The target is GTP cyclohydrolase-2 from Campylobacter hominis.

Target sequence: MNIEISNVAKLPSRFGMFKVQAFKEDEKEHLVIIKEPYKEPVNIRIHSECLTGDAIGSLKCDCRDQLEESLKFIEKNGGMVIYLRQEGRNIGLFNKINAYNLQDKGLDTIEANHQLGFKTDERTYEIVDFILKYYKIKSINLLTNNPKKLMGLHNVKVAARVPIIIKPNKFNEKYLQTKKNEMGHLLDDNKKA

Starting minibinder sequence: QSYLEGYERPEREIEQMLAELRRFQARQRARFRRNIGSMSAAEQRRARAHDARVQALIDELQDDLASVQFNIEYLRRLLQ

The predicted pose of the binder on its target:
Amino acid sequence: MNIEISNVAKLPSRFGMFKVQAFKEDEKEHLVIIKEPYKEPVNIRIHSECLTGDAIGSLKCDCRDQLEESLKFIEKNGGMVIYLRQEGRNIGLFNKINAYNLQDKGLDTIEANHQLGFKTDERTYEIVDFILKYYKIKSINLLTNNPKKLMGLHNVKVAARVPIIIKPNKFNEKYLQTKKNEMGHLLDDNKKA
Amino acid sequence: QSYLEGYERPEREIEQMLAELRRFQARQRARFRRNIGSMSAAEQRRARAHDARVQALIDELQDDLASVQFNIEYLRRLLQ
Repeated sequence: MNIEISNVAKLPSRFGMFKVQAFKEDEKEHLVIIKEPYKEPVNIRIHSECLTGDAIGSLKCDCRDQLEESLKFIEKNGGMVIYLRQEGRNIGLFNKINAYNLQDKGLDTIEANHQLGFKTDERTYEIVDFILKYYKIKSINLLTNNPKKLMGLHNVKVAARVPIIIKPNKFNEKYLQTKKNEMGHLLDDNKKA
Repeated sequence: QSYLEGYERPEREIEQMLAELRRFQARQRARFRRNIGSMSAAEQRRARAHDARVQALIDELQDDLASVQFNIEYLRRLLQ
């Protein structure tokens, strides 16, 4: 794993003024977005790239909402957003779009991934340990709505997990209908057997 | 609608789906165990593939439920 580190630059954003620094891990260029001052435990959001959400505003996920709320949070409270170039749970954008096409044709997510030959999640988080060590951060508040978020972080203490999306948008009527339809499909398949 | 109420409904709905899926899975696994000696290899593969799909939905809903409950607990603490 070869890591190159950029200089720091100022980045005006509609969410505030931030400092940014890039970490190039082999061919992947990750971005750290920083709001000073901060103190330990440092507010940290680990955000995996979701181009369709982050840049296009896709309604298939809440990725953009998570990014925006994280930026607002650190603008107010200090901390960092670590933006990882791990699109599609590290399967890449090309494969992610092919999986969407299969889902448009009626395959569920598992069938689509299996037909394309991918594991459910191929992400790794060693780069996060490196970044936190680089900034000499030893204690963090992890900004996440998932209490089961995998914690492969070494040499840092997770003092707390703090939700970043308070609104229940992800668990709306469309979500519930989708899950009920998936359940009904599975139950009907067995009934025909 | 309040944020807390917006999580409490999905919590109930997901719990209901999990209960139904788990009951269904238990029945299908018992049927598979009873019938495996009279099933063709193709029938066995289809049954195992179907069970894997059921389990994947259970796992996904359980993860979603944990996230919902995490937000409910957080919001309730804010209201104290």

All structures here are predictions, and every effect on binding is computed from them rather than measured.

## Step 1: Positions 6 and 67

Problem: What does G6M+S67E, one mutation in each binder helix, do to the starting design?

Solution: The modelled interface improves, and both mutations enter the parent sequence. G6 only grazes target P168, whereas M6 rests against K167 and P168. E67 trades serine's hydrogen bond to the target's N145 backbone for packing on N145 and F171, and takes over binder D64's salt bridge to target K170. Added packing at either site could explain the gain.

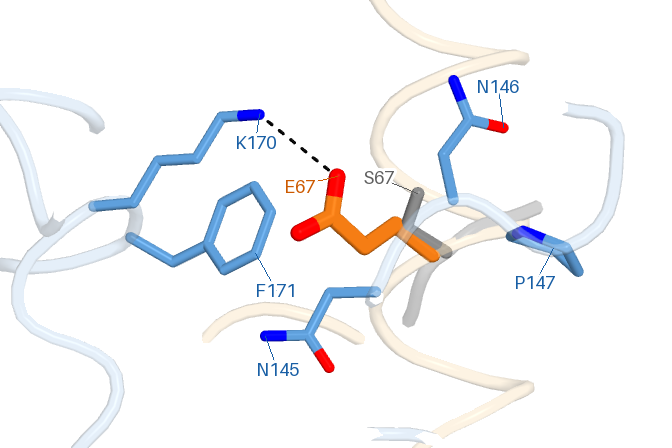
S67E near target N145, K170 and F171, with the old side chain gray, the new one orange and target residues blue. The close-ups each come from a single predicted structure, whose polar contacts are dashed; only those that persist from model to model count as bonds in the text.

## Step 2: Positions 67 and 70

Problem: How does E67S+F70M in helix 2 compare with the parent sequence?

Solution: It is expected to be a weaker binder. S67 recovers its hydrogen bond but gives up glutamate's contacts. The F70 ring spans target N145, P147 and R161 through P163, while methionine reaches only P147 and P163. This loop surface probably suits a broad ring, though the reversion may share the blame.

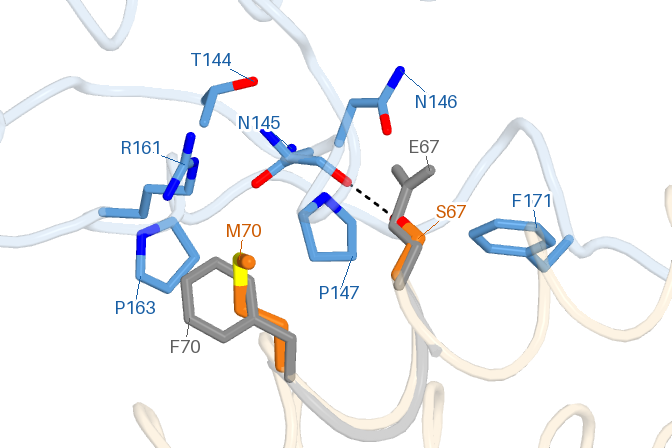
E67S+F70M among target N145, P147, R161, P163 and F171.

## Step 3: Positions 20 and 73

Problem: E20Q+E73D neutralizes an acid in helix 1 and shortens one in helix 2. What follows?

Solution: The modelled interaction is about the same, and the parent sequence stays. Q20 keeps contact with target M183 and adds L187, suggesting that this packing needs no charge. Neither residue at binder position 73 steadily touches the target.

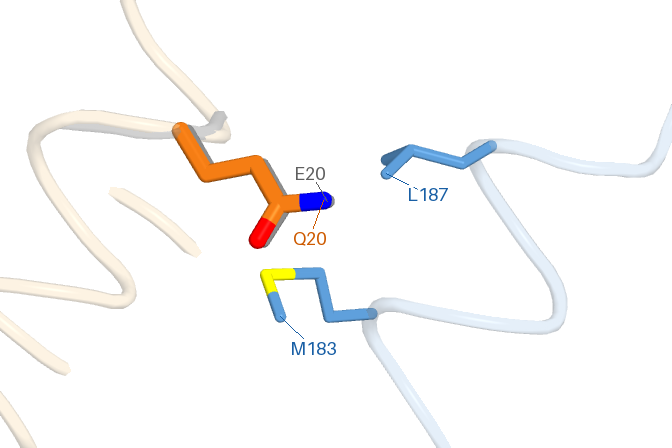
E20Q beside target M183 and L187.

## Step 4: Position 71

Problem: What happens when N71S puts a smaller polar side chain in helix 2?

Solution: The calculation favors it, and S71 is carried forward. Both side chains only brush target N145, P163 and I165, and binder M6 loses contact with target K167, so the contacts do not explain the gain. Serine may simply fit more easily beside these loops.

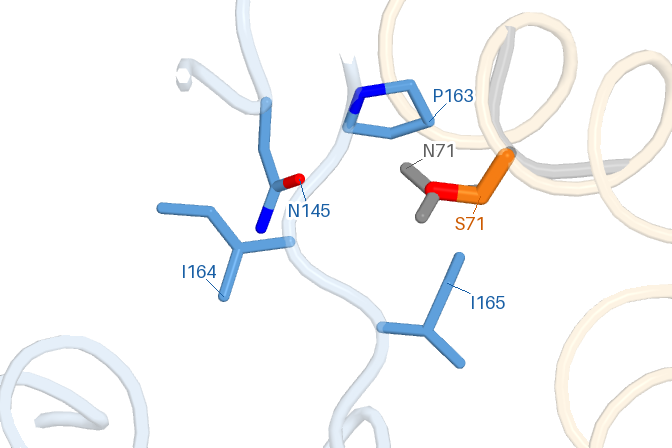
N71S facing target N145, P163, I164 and I165.

## Step 5: Positions 50 and 74

Problem: How does the binder respond to H50Y+Y74E, far apart on helix 2?

Solution: The modelled interface deteriorates sharply, and the pair is dropped. Y50 keeps histidine's contacts with target L186 and N190. E74, however, loses tyrosine's packing on target V162, P163 and I165, a nonpolar patch likely to suit a carboxylate poorly. The binder also shifts, and its Y3 and Y7 lose their packing and backbone hydrogen bond, respectively, at target I166.

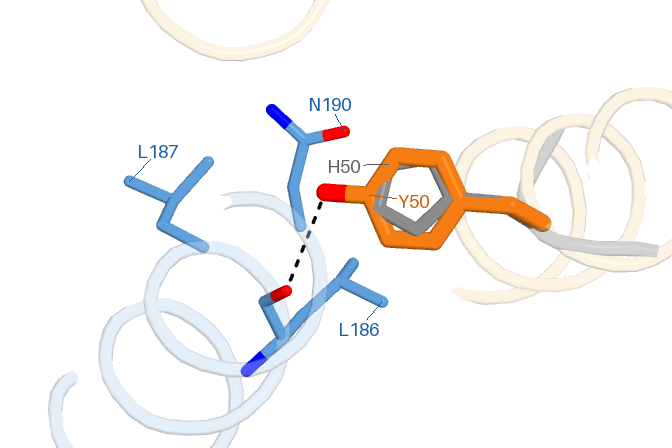
H50Y near target L186, L187 and N190, with the old binder laid onto the new pose.

## Step 6: Position 75

Problem: L75F exchanges an aliphatic side chain for a ring late in helix 2. What is the effect?

Solution: The modelled interaction gets weaker, so L75 remains. Both residues touch target I165, but binder Y3 and Y7 again lose their I166 contacts, while M6 and Y7 pick up target N169. The bulkier ring may disturb how the start of helix 1 sits.

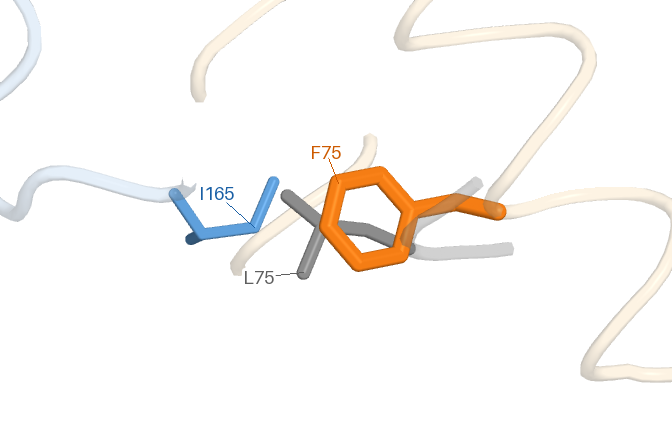
L75F next to target I165.

## Step 7: Positions 67 and 71

Problem: What comes of enlarging two helix 2 residues with E67W+S71Q?

Solution: The pair is disfavored by the calculation and is not kept. W67 still lies against target N145 and F171 but cannot form the salt bridge to K170. Q71 gains hydrogen bonds to target N145 and the I164 backbone. The lost charge pair or the added bulk may outweigh those bonds.

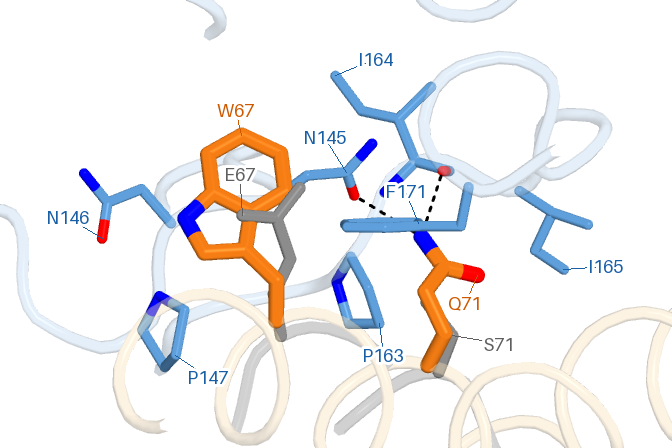
E67W+S71Q with target N145, I164 and F171.

## Step 8: Positions 17 and 78

Problem: How does M17Y+L78Q, in helix 1 and at the end of helix 2, fare?

Solution: This is expected to be a stronger binder, and it becomes the parent sequence. Y17 retains methionine's contacts with target K179, K180 and M183, and adds packing on L176 and a hydrogen bond to its backbone, although binder E13 loses its salt bridge to K180. Binder position 78 has no steady contact before or after. Tyrosine's ring and hydroxyl are the likelier cause, but neither mutation is tested alone.

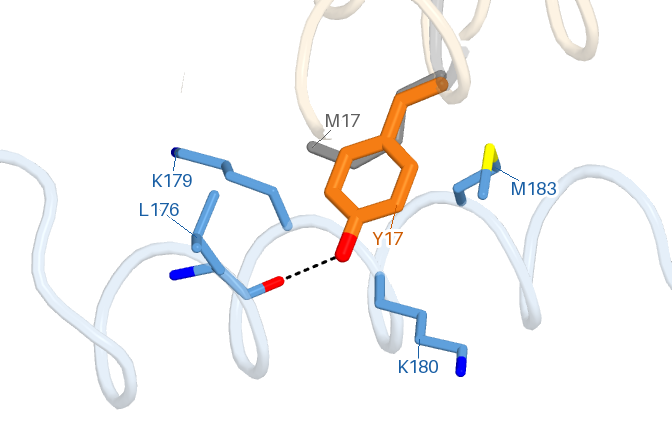
M17Y against target L176, K179, K180 and M183.

## Step 9: Positions 9 and 75

Problem: R9A+L75K removes a positive charge from helix 1 and adds one to helix 2. What results?

Solution: The modelled interaction gets much weaker, and neither mutation is retained. A9 cannot replace arginine's salt bridge to target E173, and K75 leaves target I165, plausibly because a charged tip prefers water. Binder Y3 and Y7 lose their I166 contacts too.

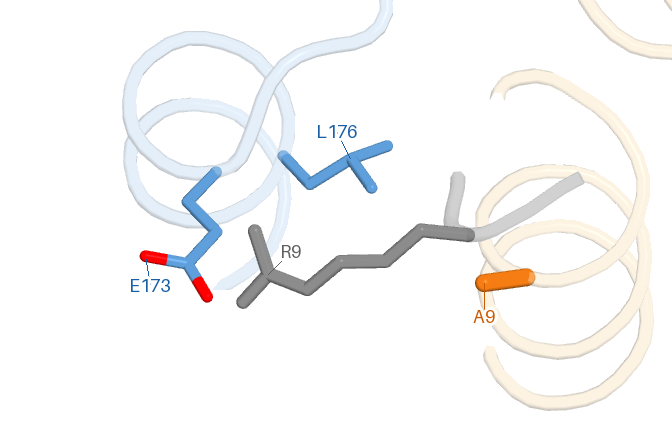
R9A near target E173 and L176.

## Step 10: Positions 66 and 75

Problem: What does the calculation make of A66W+L75I in helix 2?

Solution: It strongly disfavors the pair, so the parent sequence stands. A66 hardly reaches target P147, while W66 leans on K148. Yet I75 loses target I165, and the I166 contacts of binder Y3 and Y7 disappear. Isoleucine is hydrophobic like leucine but branches nearer the backbone, so shape may matter, though tryptophan could also contribute.

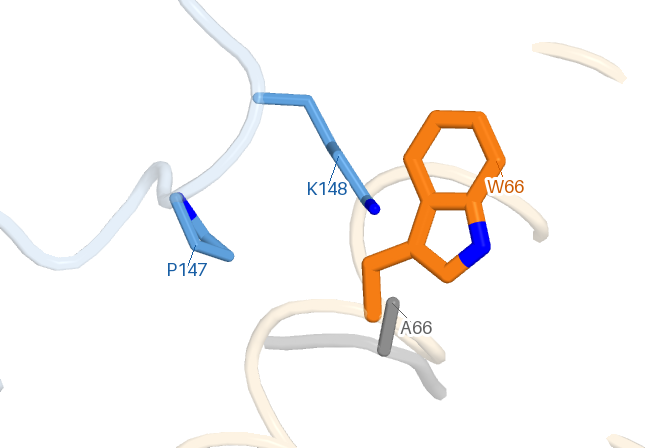
A66W beside target P147 and K148.

## Step 11: Positions 60 and 74

Problem: With E60Y+Y74L, helix 2 gains one tyrosine and loses another. How does it compare?

Solution: A much weaker binder is expected, and the variant is set aside. Y60 removes a negative charge near target E182, but turns the salt bridge with K179 into simple packing. L74 keeps target P163 and I165 but misses V162, which the larger ring reaches. Either loss could matter.

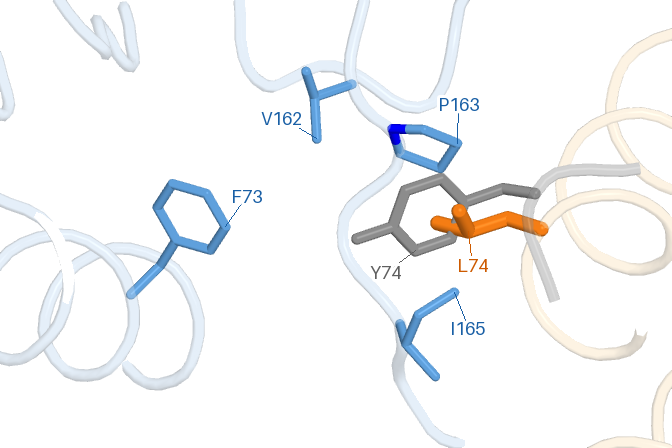
Y74L near target V162, P163 and I165.

## Step 12: Positions 21 and 64

Problem: What happens with L21V+D64V, a new valine in each helix?

Solution: The modelled interface deteriorates greatly, and both are discarded. V21 touches target L187 instead of M183. V64 keeps target F171 and Y175 but lacks aspartate's hydrogen bond to Y175. Binder Y3, E13 and I14 also lose packing, suggesting that helix 1 sits less snugly.

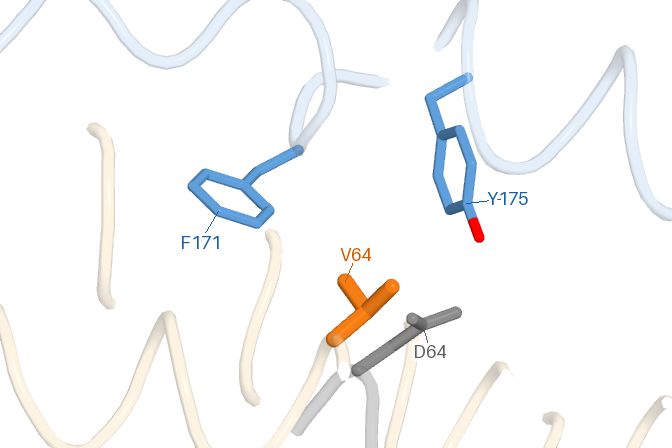
D64V facing target F171 and Y175.

## Step 13: Positions 53 and 71

Problem: How do two tryptophans in helix 2, R53W+S71W, affect the design?

Solution: They are heavily disfavored by the calculation, leaving the parent sequence unchanged. W53 touches target L186, as arginine does. W71 presses on target N145 and P163 through I165, where serine makes little contact, but binder Y3, M6 and Y7 lose contacts with target I166 and P168. Filling this space may displace helix 1.

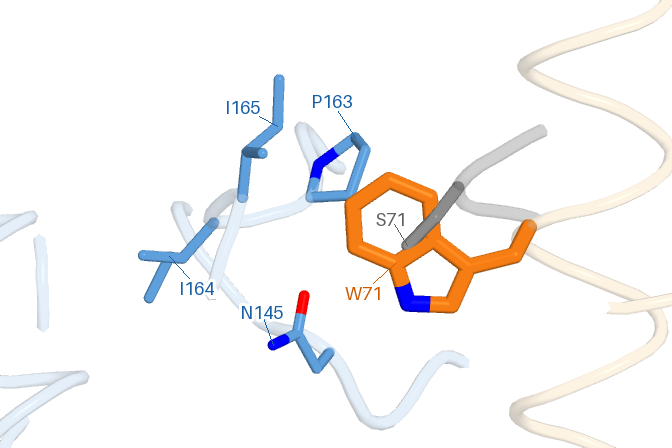
S71W among target N145, P163, I164 and I165.

## Step 14: Positions 57 and 75

Problem: What is the effect of L57Y+L75D, which replaces two helix 2 leucines?

Solution: The modelled interaction becomes far weaker, so both leucines stay. Y57 preserves packing on target E182, M183 and L186 and adds hydrogen bonds to E182 and the K179 backbone. D75 loses target I165, and binder Y3 and Y7 lose their I166 contacts. That loss at I166 accompanies every replacement of L75, making the short, charged aspartate the likelier cause.

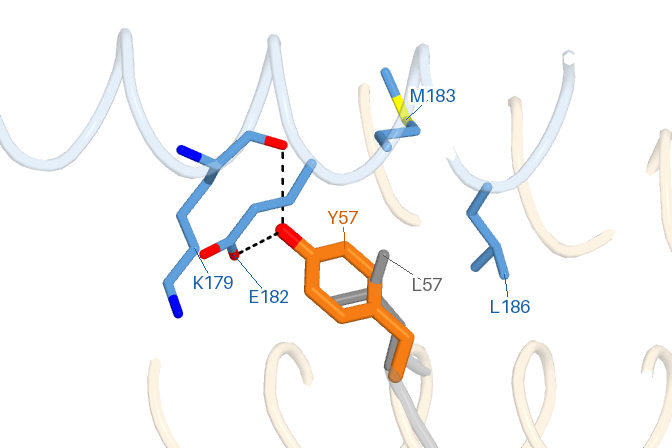
L57Y near target K179, E182, M183 and L186, with the old binder laid onto the new pose.

## Step 15: Position 9

Problem: What does R9H in helix 1 do on its own?

Solution: Predicted binding is essentially unchanged, and R9 is kept. Histidine replaces the salt bridge to target E173 with a hydrogen bond. A polar contact therefore seems sufficient, which hints that L75K matters more in step 9, although alanine offers neither interaction.

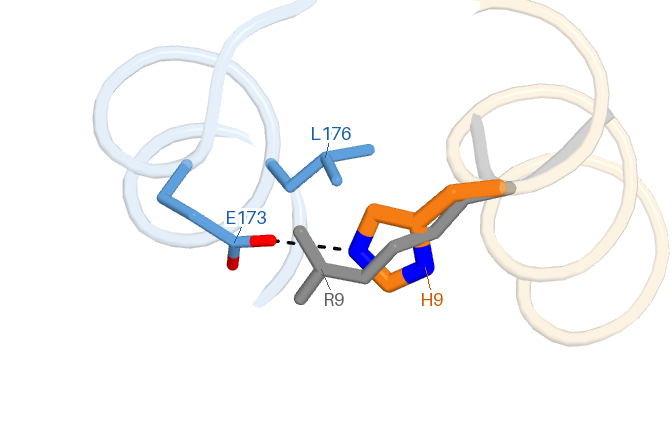
R9H beside target E173 and L176.

## Step 16: Positions 7 and 60

Problem: How does Y7L+E60Y, with one mutation per helix, turn out?

Solution: The modelled interface deteriorates, and the parent sequence is retained. L7 touches target N169 but loses tyrosine's packing on P168 and its hydrogen bond to the I166 backbone, which binder Y3 takes over. Y60 again forfeits the salt bridge to target K179. Both variants with E60Y are disfavored, but neither isolates it.

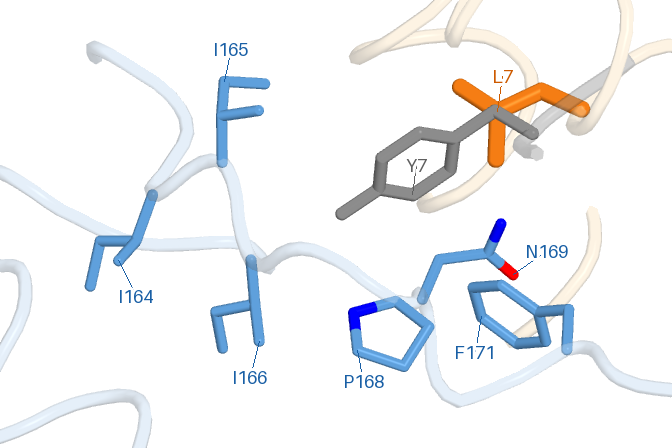
Y7L near target I166, P168 and N169.

## What the target wants from a binder

The best design carries G6M+M17Y+S67E+N71S+L78Q. Its interface is confidently predicted, and it is expected to be a much stronger binder than the starting design.

Final sequence: QSYLEMYERPEREIEQYLAELRRFQARQRARFRRNIGSMSAAEQRRARAHDARVQALIDELQDDLAEVQFSIEYLRRQLQ

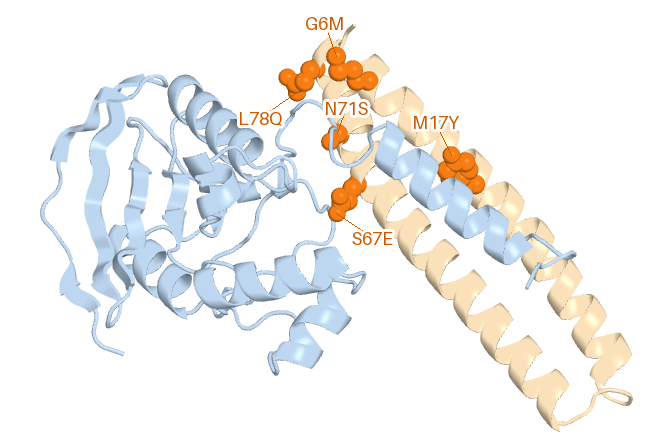
The final complex, with the target pale blue, the binder pale orange and the side chains that differ from the start as orange spheres.

Along the target loop from R161 to P168, the predictions favor nonpolar side chains of particular shapes: rings at binder positions 70 and 74, and leucine at 75 against target I165. Beside them, a small serine is preferred at 71. Binder Y3, M6 and Y7 cover the rest of this loop, with Y7 hydrogen bonding to the target's I166 backbone. Every variant that loses that Y7 bond is disfavored.

Against the target's helical surface from Y175 to L187, the favored design places tyrosine at 17, leucines at 21 and 57, and a hydrogen-bonding aspartate at 64. Binder E60 and E67 pair with target K179 and K170, while either arginine or histidine at 9 serves target E173. Only positions 9, 71 and 75 are tested singly, so the other preferences are less certain.

The predictions argue against charges at binder positions 74 and 75, extra bulk at 71, and even hydrophobic substitutes for L75. They also caution against gaining local contacts at the cost of helix 1's hold on the target loop.